# A nanobody against a bacterial DUF1491 family protein

The target, a bacterial DUF1491 family protein: MSDRLPVHIQIDAVLKKCTESGVFFYVPQRGDPHTGTILLKVSDTKGQCKLLSQMRDMDDNLTWFNVLGADIVADADADSYITQSKNIDPDQWIIEIEDASLQNPFDLG

The starting nanobody: QVQLVESGGGLVQAEGSLRLSCLVSGDIPSPYVLGWYRQAPGKQREFVARIYVNGVAEYADSVRGRFTISKDNSKKTLYLQMGSLQPEDTAVYYCRLESYRSYWGQGTQVTVSS

In silico complex, binder last:
């Protein structure tokens, strides 16, 4: 595994772009600045969202994964998982974004 | 450090059943996905089944309807119930914990005789 930027630098860059684009976000939990995983919720503000994290595929490539199995989940299910997750892994970053297009700002290209 | 230890493999006759277990220990990252993979002699390792943190399961087409993945969070154990086994299911079966880092077990041999 090659080194990558500390995760806080990646997060700060993405959230700056969200600010510049008028995309609302907040960070319910700040994780380990170097090696923390990212738990990302992207809400359509109409009761549905994506709940994503980065995980390794079989070829050891870092990919965004549907944490709850489905591409689109109800806000209530995602929020329940997030609430439980805060107490399990303090190194995890939790980031919530409101975007009607359900785009993942960490994976735009 | 995460460790995965499979058990329950063995020799079974066609149409028989086996239940594989995988004990997960160590500092388990979150979120994660648990799964079973298999590798037959001379073939690439292939996906069998995975289970998400909320209990949602996915299966390869070749095993759908015959195998059931499950987990017991209190025992930190992943299971694969295999039914209607056929000789083509013969392989080494691996447990995997998939997260920001990927962890594999040592594998357990399943041999299905005709």
């Amino acid at each position: 595994m090659s080194d990558r930027l500390p995760v806080h630098i990646q997060i700060d860059a993405v959230l700056k772009k969200c600010t510049e684009s008028g995309v609302f976000f907040y960070v319910p939990q700040r994780g380990d600045p170097h090696t923390g995983t990212i738990l990302l919720k992207v809400s359509d503000t109409k009761g549905q969202c994506k709940l994503l994290s980065q995980m390794r595929d079989m070829d050891d490539n870092l990919t965004w994964f549907n944490v709850l199995g489905a591409d689109i989940v109800a806000d209530a299910d995602a929020d329940s998982y997030i609430t439980q997750s805060k107490n399990i892994d303090p190194d995890q970053w939790i980031i919530e974004i409101e975007d009607a297009s359900l785009q993942n700002p960490f994976d735009l290209g | 450090q995460v460790q995965l230890v499979e058990s329950g493999g063995g020799l079974v006759q066609a149409e028989g059943s086996l239940r594989l277990s995988c004990l997960v220990s160590g500092d388990i990252p979150s979120p994660y996905v648990l799964g079973w993979y298999r590798q037959a002699p001379g073939k690439q390792r292939e996906f069998v089944a995975r289970i998400y943190v909320n209990g949602v399961a996915e299966y390869a087409d070749s095993v759908r309807g015959r195998f059931t993945i499950s987990k017991d969070n209190s025992k930190k154990t992943l299971y694969l119930q295999m039914g209607s086994l056929q000789p083509e299911d013969t392989a080494v079966y691996y447990c995997r914990l998939e997260s920001y880092r990927s962890y594999w077990g040592q594998g357990t041999q399943v041999t299905v005789s005709s």

The site centres on a target strand running from Ser53 to Asp57, with Met58 just beyond it. Nearby lie Phe65, the Val67–Leu68–Gly69 loop, the helical Tyr81 and the N-terminal Asp3 and Arg4. The binder's CDR1 and CDR2 cover the largely nonpolar stretch from Met55 to Tyr81, while CDR3 hydrogen-bonds to the backbone around Arg56.

All structures and outcomes here are computed, and none is measured. Numbering runs sequentially along each chain, without an antibody scheme. Every change is to the binder, and each mutant is compared with the parent sequence, meaning the best design so far.

## CDR1 and CDR2 on the nonpolar patch

What does Val33Ile do in CDR1? The mutant outperforms the parent sequence in silico and replaces it. Valine touches target Met55 and Phe65, whereas isoleucine keeps only Met55, and binder Arg45 leaves target Met58. The slightly longer branched chain may fit the methionine better, but the contacts alone do not explain the gain.

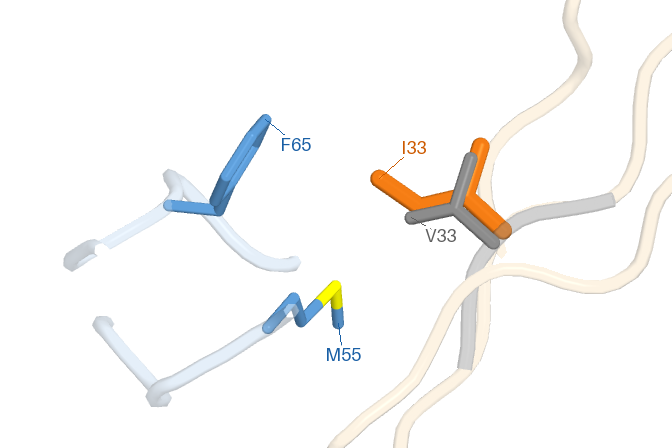
Val33Ile beside target Met55 and Phe65, with the old side chain gray, the new one orange and target residues blue. These views use one predicted model apiece and draw its polar contacts as dashes; the text follows the consensus of the predictions, so the two can differ.

How does Pro31Thr + Glu58Gln fare? The modelled interface deteriorates sharply. Proline rests on target Ser53, Met55 and Val67. Threonine keeps Val67 and hydrogen-bonds to target Tyr81 and Gln92, while binder Ser30 loses its bonds to both. In CDR2, Gln58 gains a bond to the target's Gly69 backbone. The new bonds may be poor compensation for proline's packing and rigidity, though neither change is tested alone.

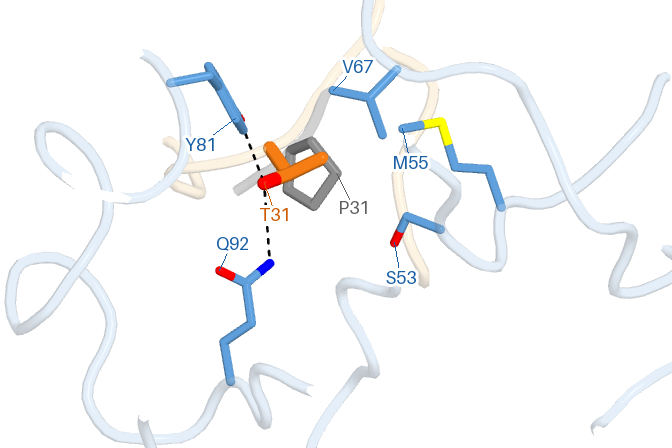
Pro31Thr with target Ser53, Met55, Val67, Tyr81 and Gln92.

What happens with Tyr52Asn in CDR2? It scores far below the parent sequence, and no reliable pose emerges. Tyrosine lies against target Leu68 and Gly69, and a small polar amide probably cannot replace its broad surface.

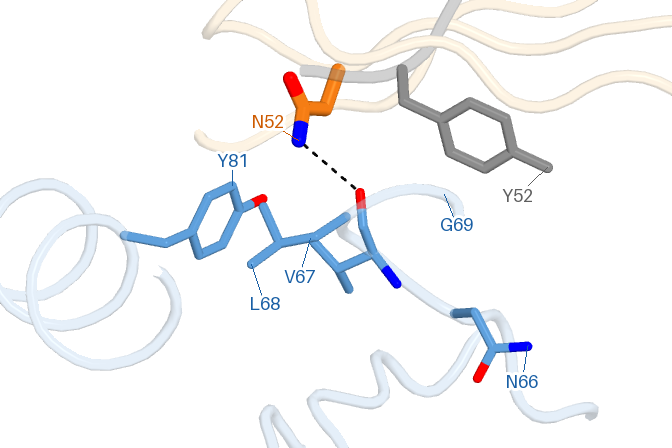
Tyr52Asn near target Val67, Leu68 and Gly69.

And Pro31Leu + Glu58Ser? This pair underperforms heavily, leaving the binder's placement uncertain. Binder Glu58 only grazes target Gly69, so losing proline's compact fit on Ser53, Met55 and Val67 is the likelier cause, though unproven.

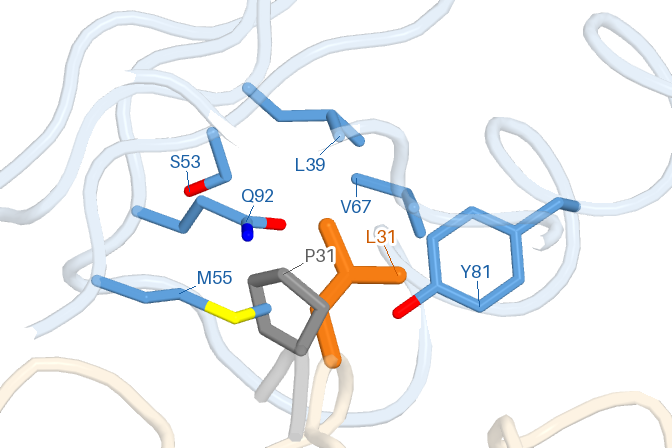
Pro31Leu, laid onto the parent's pose, with target Ser53, Met55 and Val67.

## CDR3 along the strand

What comes of Arg96His + Tyr100Ser? The mutant scores below the parent sequence. Binder Arg96 and Tyr100 both hydrogen-bond to the target's Arg56 backbone, and the tyrosine also covers target Thr37 and Leu62. The shorter replacements only brush the surface, plausibly for lack of reach. Their separate costs are unknown.

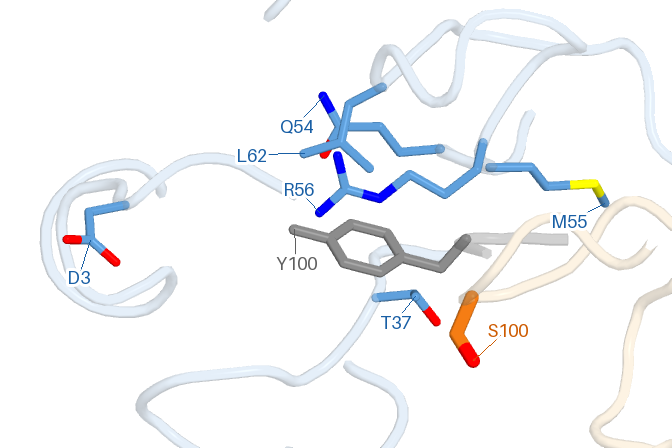
Tyr100Ser with target Thr37, Arg56 and Leu62.

## Around target Leu68 and Tyr81

How does Tyr52His compare? It falls far below the parent sequence, with no dependable pose. Histidine is aromatic, but its ring is smaller and more polar, which may suit target Leu68 and Gly69 poorly.

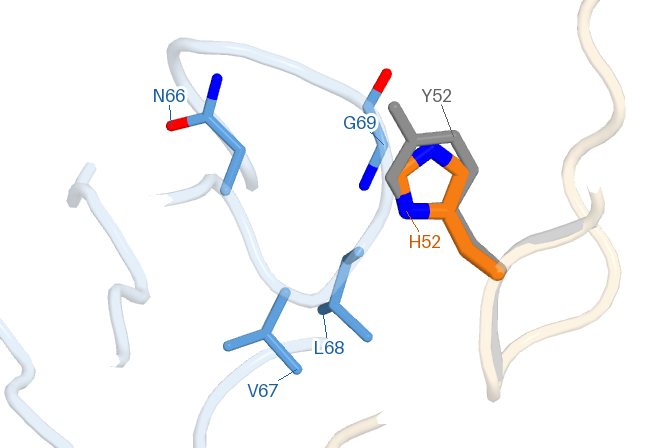
Tyr52His, laid onto the parent's pose, beside target Val67, Leu68 and Gly69.

What about Ser30Tyr + Val56Leu? The modelled interface deteriorates badly, and the binder has no well-defined position. Binder Ser30 hydrogen-bonds to target Tyr81 and, through backbone, Gln92, while CDR2's Val56 skims target Leu68 and Gly69. Both replacements add bulk, and either could crowd its surroundings.

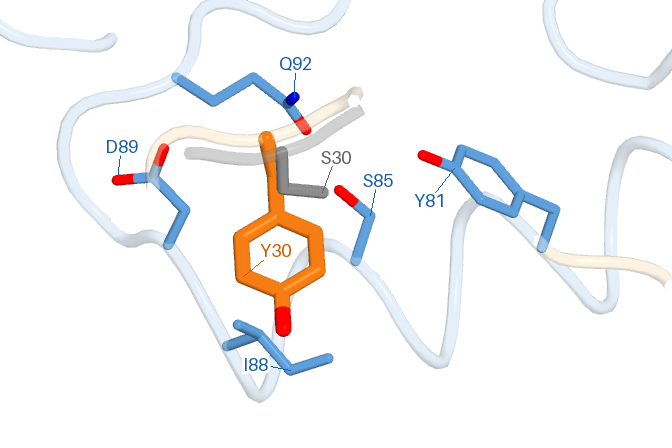
Ser30Tyr among target Tyr81, Ile88, Asp89 and Gln92.

## CDR3 around target Arg56

What is the effect of Ser102Glu? It underperforms in silico. Serine hardly meets target Arg56, and glutamate only grazes Arg56 and Asp57, forming no salt bridge. Nearby target aspartates may offset any attraction to the arginine.

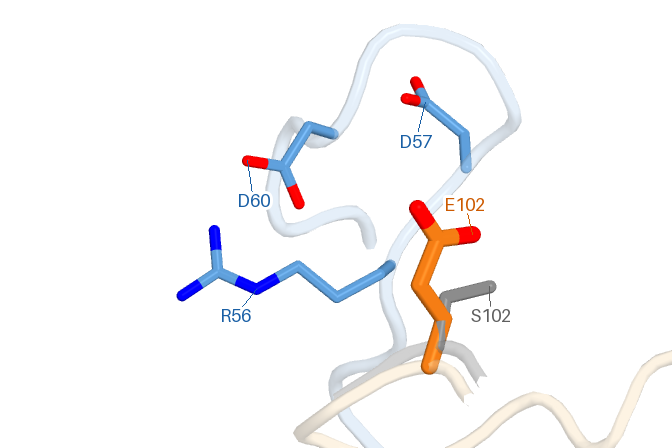
Ser102Glu near target Arg56, Asp57 and Asp60.

And Ser102Tyr at the same position? The mutant scores below the parent sequence. The ring packs against target Arg56 and Asp60, and other packing appears elsewhere, but binder Tyr100 loses its backbone bond to Arg56. Extra contact may not be worth disturbing the loop's alignment with the strand.

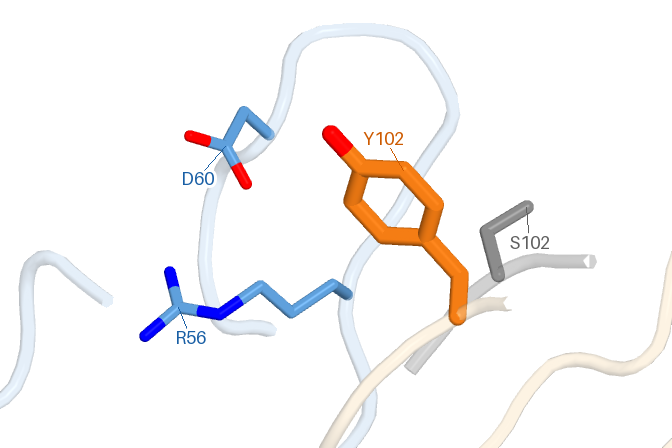
Ser102Tyr with target Arg56 and Asp60.

How does Tyr100Lys turn out? It underperforms by a wide margin and yields no trustworthy pose. Tyrosine covers target Thr37 and Leu62 and bonds to the Arg56 backbone. Lysine, like serine earlier, lacks the flat ring that seems to seat this part of CDR3.

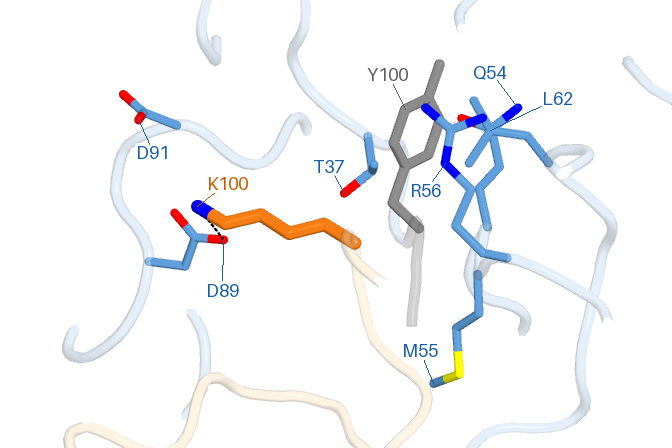
Tyr100Lys with target Thr37, Arg56 and Leu62.

## The loops around target Met55 and Val67

What does Tyr52Phe + Glu98Gln bring? The modelled interface improves greatly, and this mutant, which retains Ile33, becomes the parent sequence. Binder Phe52 adds target Val67 to the Leu68 and Gly69 contacts. In CDR3, where glutamate only skimmed the target, Gln98 packs against Met55 and hydrogen-bonds to the Arg56 backbone. Binder Val53 also gains target Val67, and binder Arg45 returns to Met58.

Dropping the hydroxyl may suit the nonpolar loop, while glutamine removes a charge beside Met55 and supplies a hydrogen-bond donor. The credit cannot be divided between them.

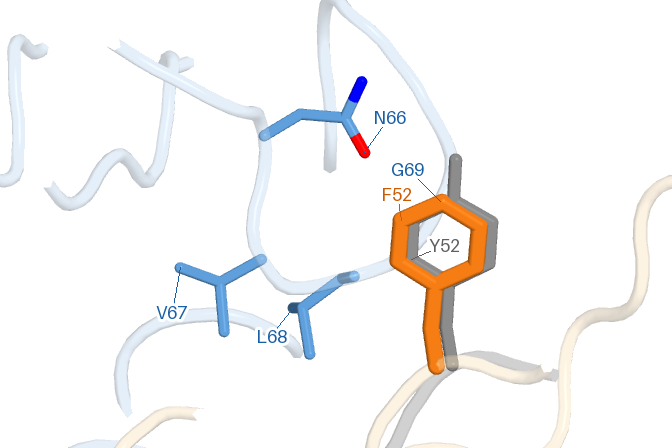
Tyr52Phe against target Val67, Leu68 and Gly69.

What follows from Gln98Ile? It scores far below the new parent sequence. Isoleucine touches target Arg56 but gives up the backbone bond and the Met55 packing, and binder Arg96 loses its own bond to Arg56. Since glutamate also engages weakly here, a neutral side chain able to donate a hydrogen bond appears to fit best.

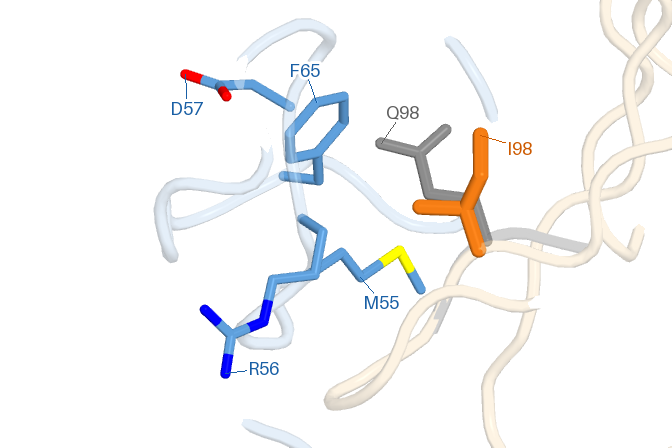
Gln98Ile with target Met55, Arg56 and Asp57.

How does Ile33Trp + Ser102Tyr perform? The mutant underperforms severely, without a credible pose. Tryptophan may be too large for the space binder Ile33 fills against target Met55. However, Ser102Tyr was already unfavorable in the earlier parent, so tryptophan cannot take all the blame.

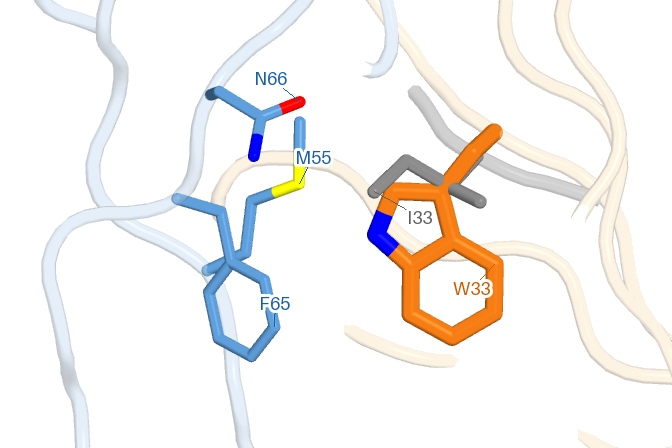
Ile33Trp, laid onto the parent's pose, near target Met55 and Phe65.

What about Ser30His + Tyr32Leu in CDR1? It scores level with the parent sequence and is not kept. Histidine retains serine's backbone bonds to target Thr37 and Gln92 and its Asp89 contact, trading the Tyr81 bond for packing on Ile88. Binder position 32 barely engages the target with either side chain. Gains and losses may cancel, and position 30 evidently can accept some bulk.

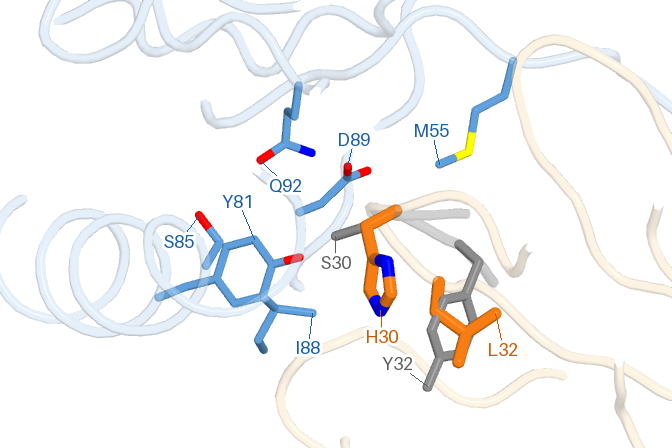
Ser30His + Tyr32Leu with target Met55, Tyr81, Ile88, Asp89 and Gln92.

What results from Phe52Leu + Ser99Leu? The modelled interface deteriorates steeply, and no convincing pose remains. Leucine may cover the target's Val67–Gly69 loop less well than a ring. Binder Ser99 pairs backbone to backbone with target Arg56, and a larger side chain could upset that geometry. Either change might be responsible.

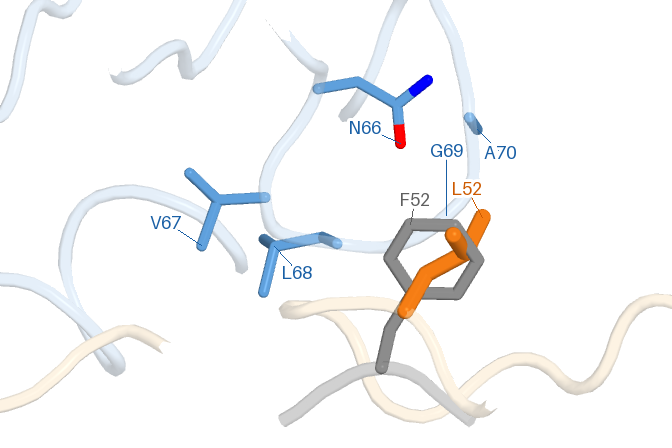
Phe52Leu, laid onto the parent's pose, beside target Val67, Leu68 and Gly69.

And Pro31Glu + Phe52Tyr? It scores far below the parent sequence, and its pose is unresolved. Earlier parents dock with Tyr52, so suspicion falls mainly on glutamate, which would bring a charge to proline's seat on target Ser53, Met55 and Val67. Restoring the hydroxyl may also cost something.

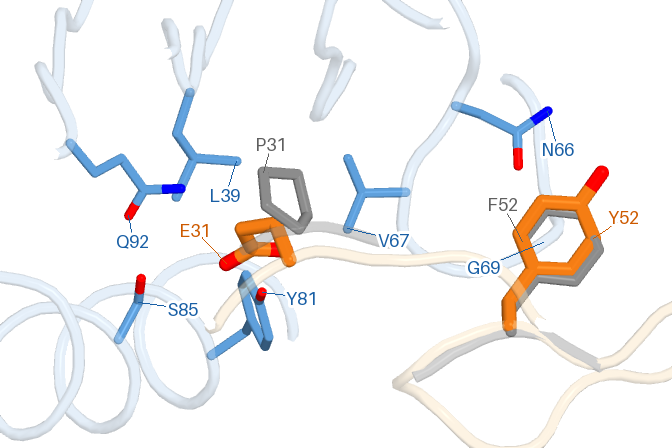
Pro31Glu + Phe52Tyr, laid onto the parent's pose, with target Val67, Gly69, Tyr81 and Gln92.

## Toward target Tyr81, Asp3 and Leu68

What does Val53Ile do in CDR2? The mutant performs about the same in silico, so valine stays. Isoleucine keeps target Tyr81 but loses Val67, and binder Ser30 lets go of target Thr37 and Asp89. Either branched hydrophobic residue seems adequate beside Tyr81.

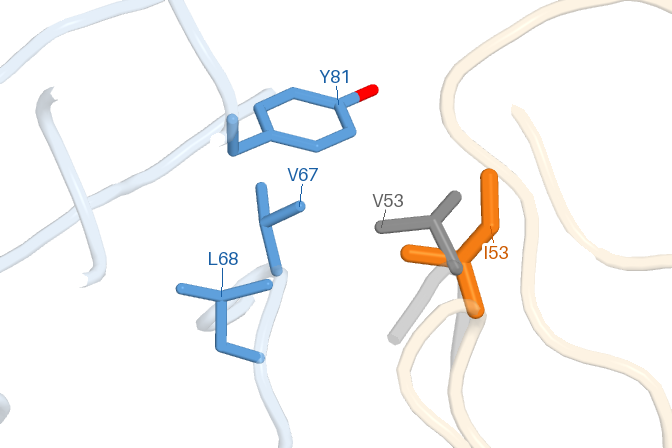
Val53Ile with target Val67, Leu68 and Tyr81.

How does Gly55Asp + Arg101Tyr fare? It roughly matches the parent sequence, which is retained. Binder position 55, in CDR2, makes no stable target contact either way. In CDR3, Arg101's salt bridge to target Asp3 gives way to a glancing tyrosine contact with Arg56. That bridge therefore looks dispensable, at least in this pairing.

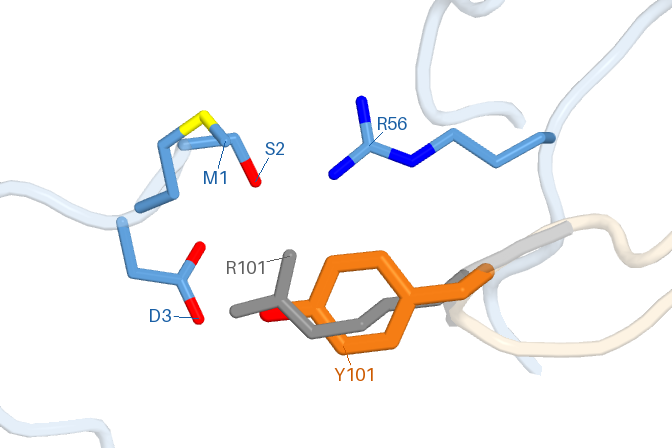
Arg101Tyr near target Asp3 and Arg56.

What happens with Phe52Ile + Asn54Ser? The pair underperforms markedly and cannot be placed with confidence. It removes the ring lying on target Val67, Leu68 and Gly69, along with the asparagine that packs on Leu68 and bonds to its backbone. Both losses plausibly weaken CDR2's predicted hold, but their shares are unknown.

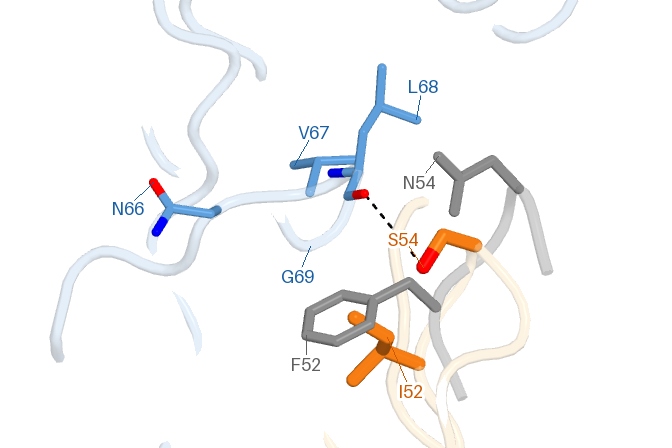
Phe52Ile + Asn54Ser with target Val67, Leu68 and Gly69.

## The complex as a whole

The best design carries Val33Ile + Tyr52Phe + Glu98Gln. It scores far above the starting nanobody, with a confidently predicted interface.

Its sequence: QVQLVESGGGLVQAEGSLRLSCLVSGDIPSPYILGWYRQAPGKQREFVARIFVNGVAEYADSVRGRFTISKDNSKKTLYLQMGSLQPEDTAVYYCRLQSYRSYWGQGTQVTVSS

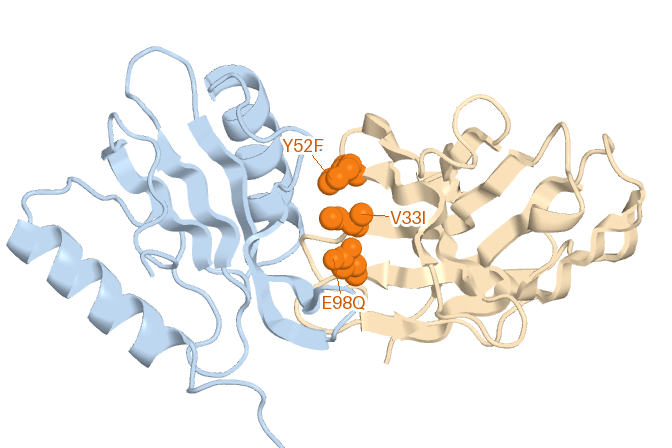
The final complex, with the target pale blue, the binder pale orange and side chains that differ from the start as orange spheres.

## What the target wants from a binder

On the nonpolar patch, the predictions favor compact hydrophobic residues in CDR1: isoleucine at binder position 33 against target Met55, and proline at 31, although proline is only ever replaced alongside another change. Position 52 calls for a six-membered aromatic ring over the target's Val67–Gly69 loop, with phenylalanine in the best design. Beside it, valine or isoleucine at 53 meets target Tyr81, and Asn54 bonds to the Leu68 backbone.

Along the target's Arg56 backbone, they favor preserving the hydrogen bonds from binder Arg96, Gln98, Ser99 and Tyr100. Position 98 does best as a neutral amide, 100 as a tyrosine covering target Thr37 and Leu62, and 102 as a small serine. Framework Tyr37, Arg45 and Trp104 pack around target Met58, but their importance is untested.

Binder positions 30, 32, 55 and 101 show some latitude. The predictions disfavor small polar residues at 52, isoleucine at 98, lysine at 100, and glutamate or tyrosine at 102. Paired changes also counsel caution about replacing Pro31, putting tryptophan at 33 or using an aliphatic residue at 52.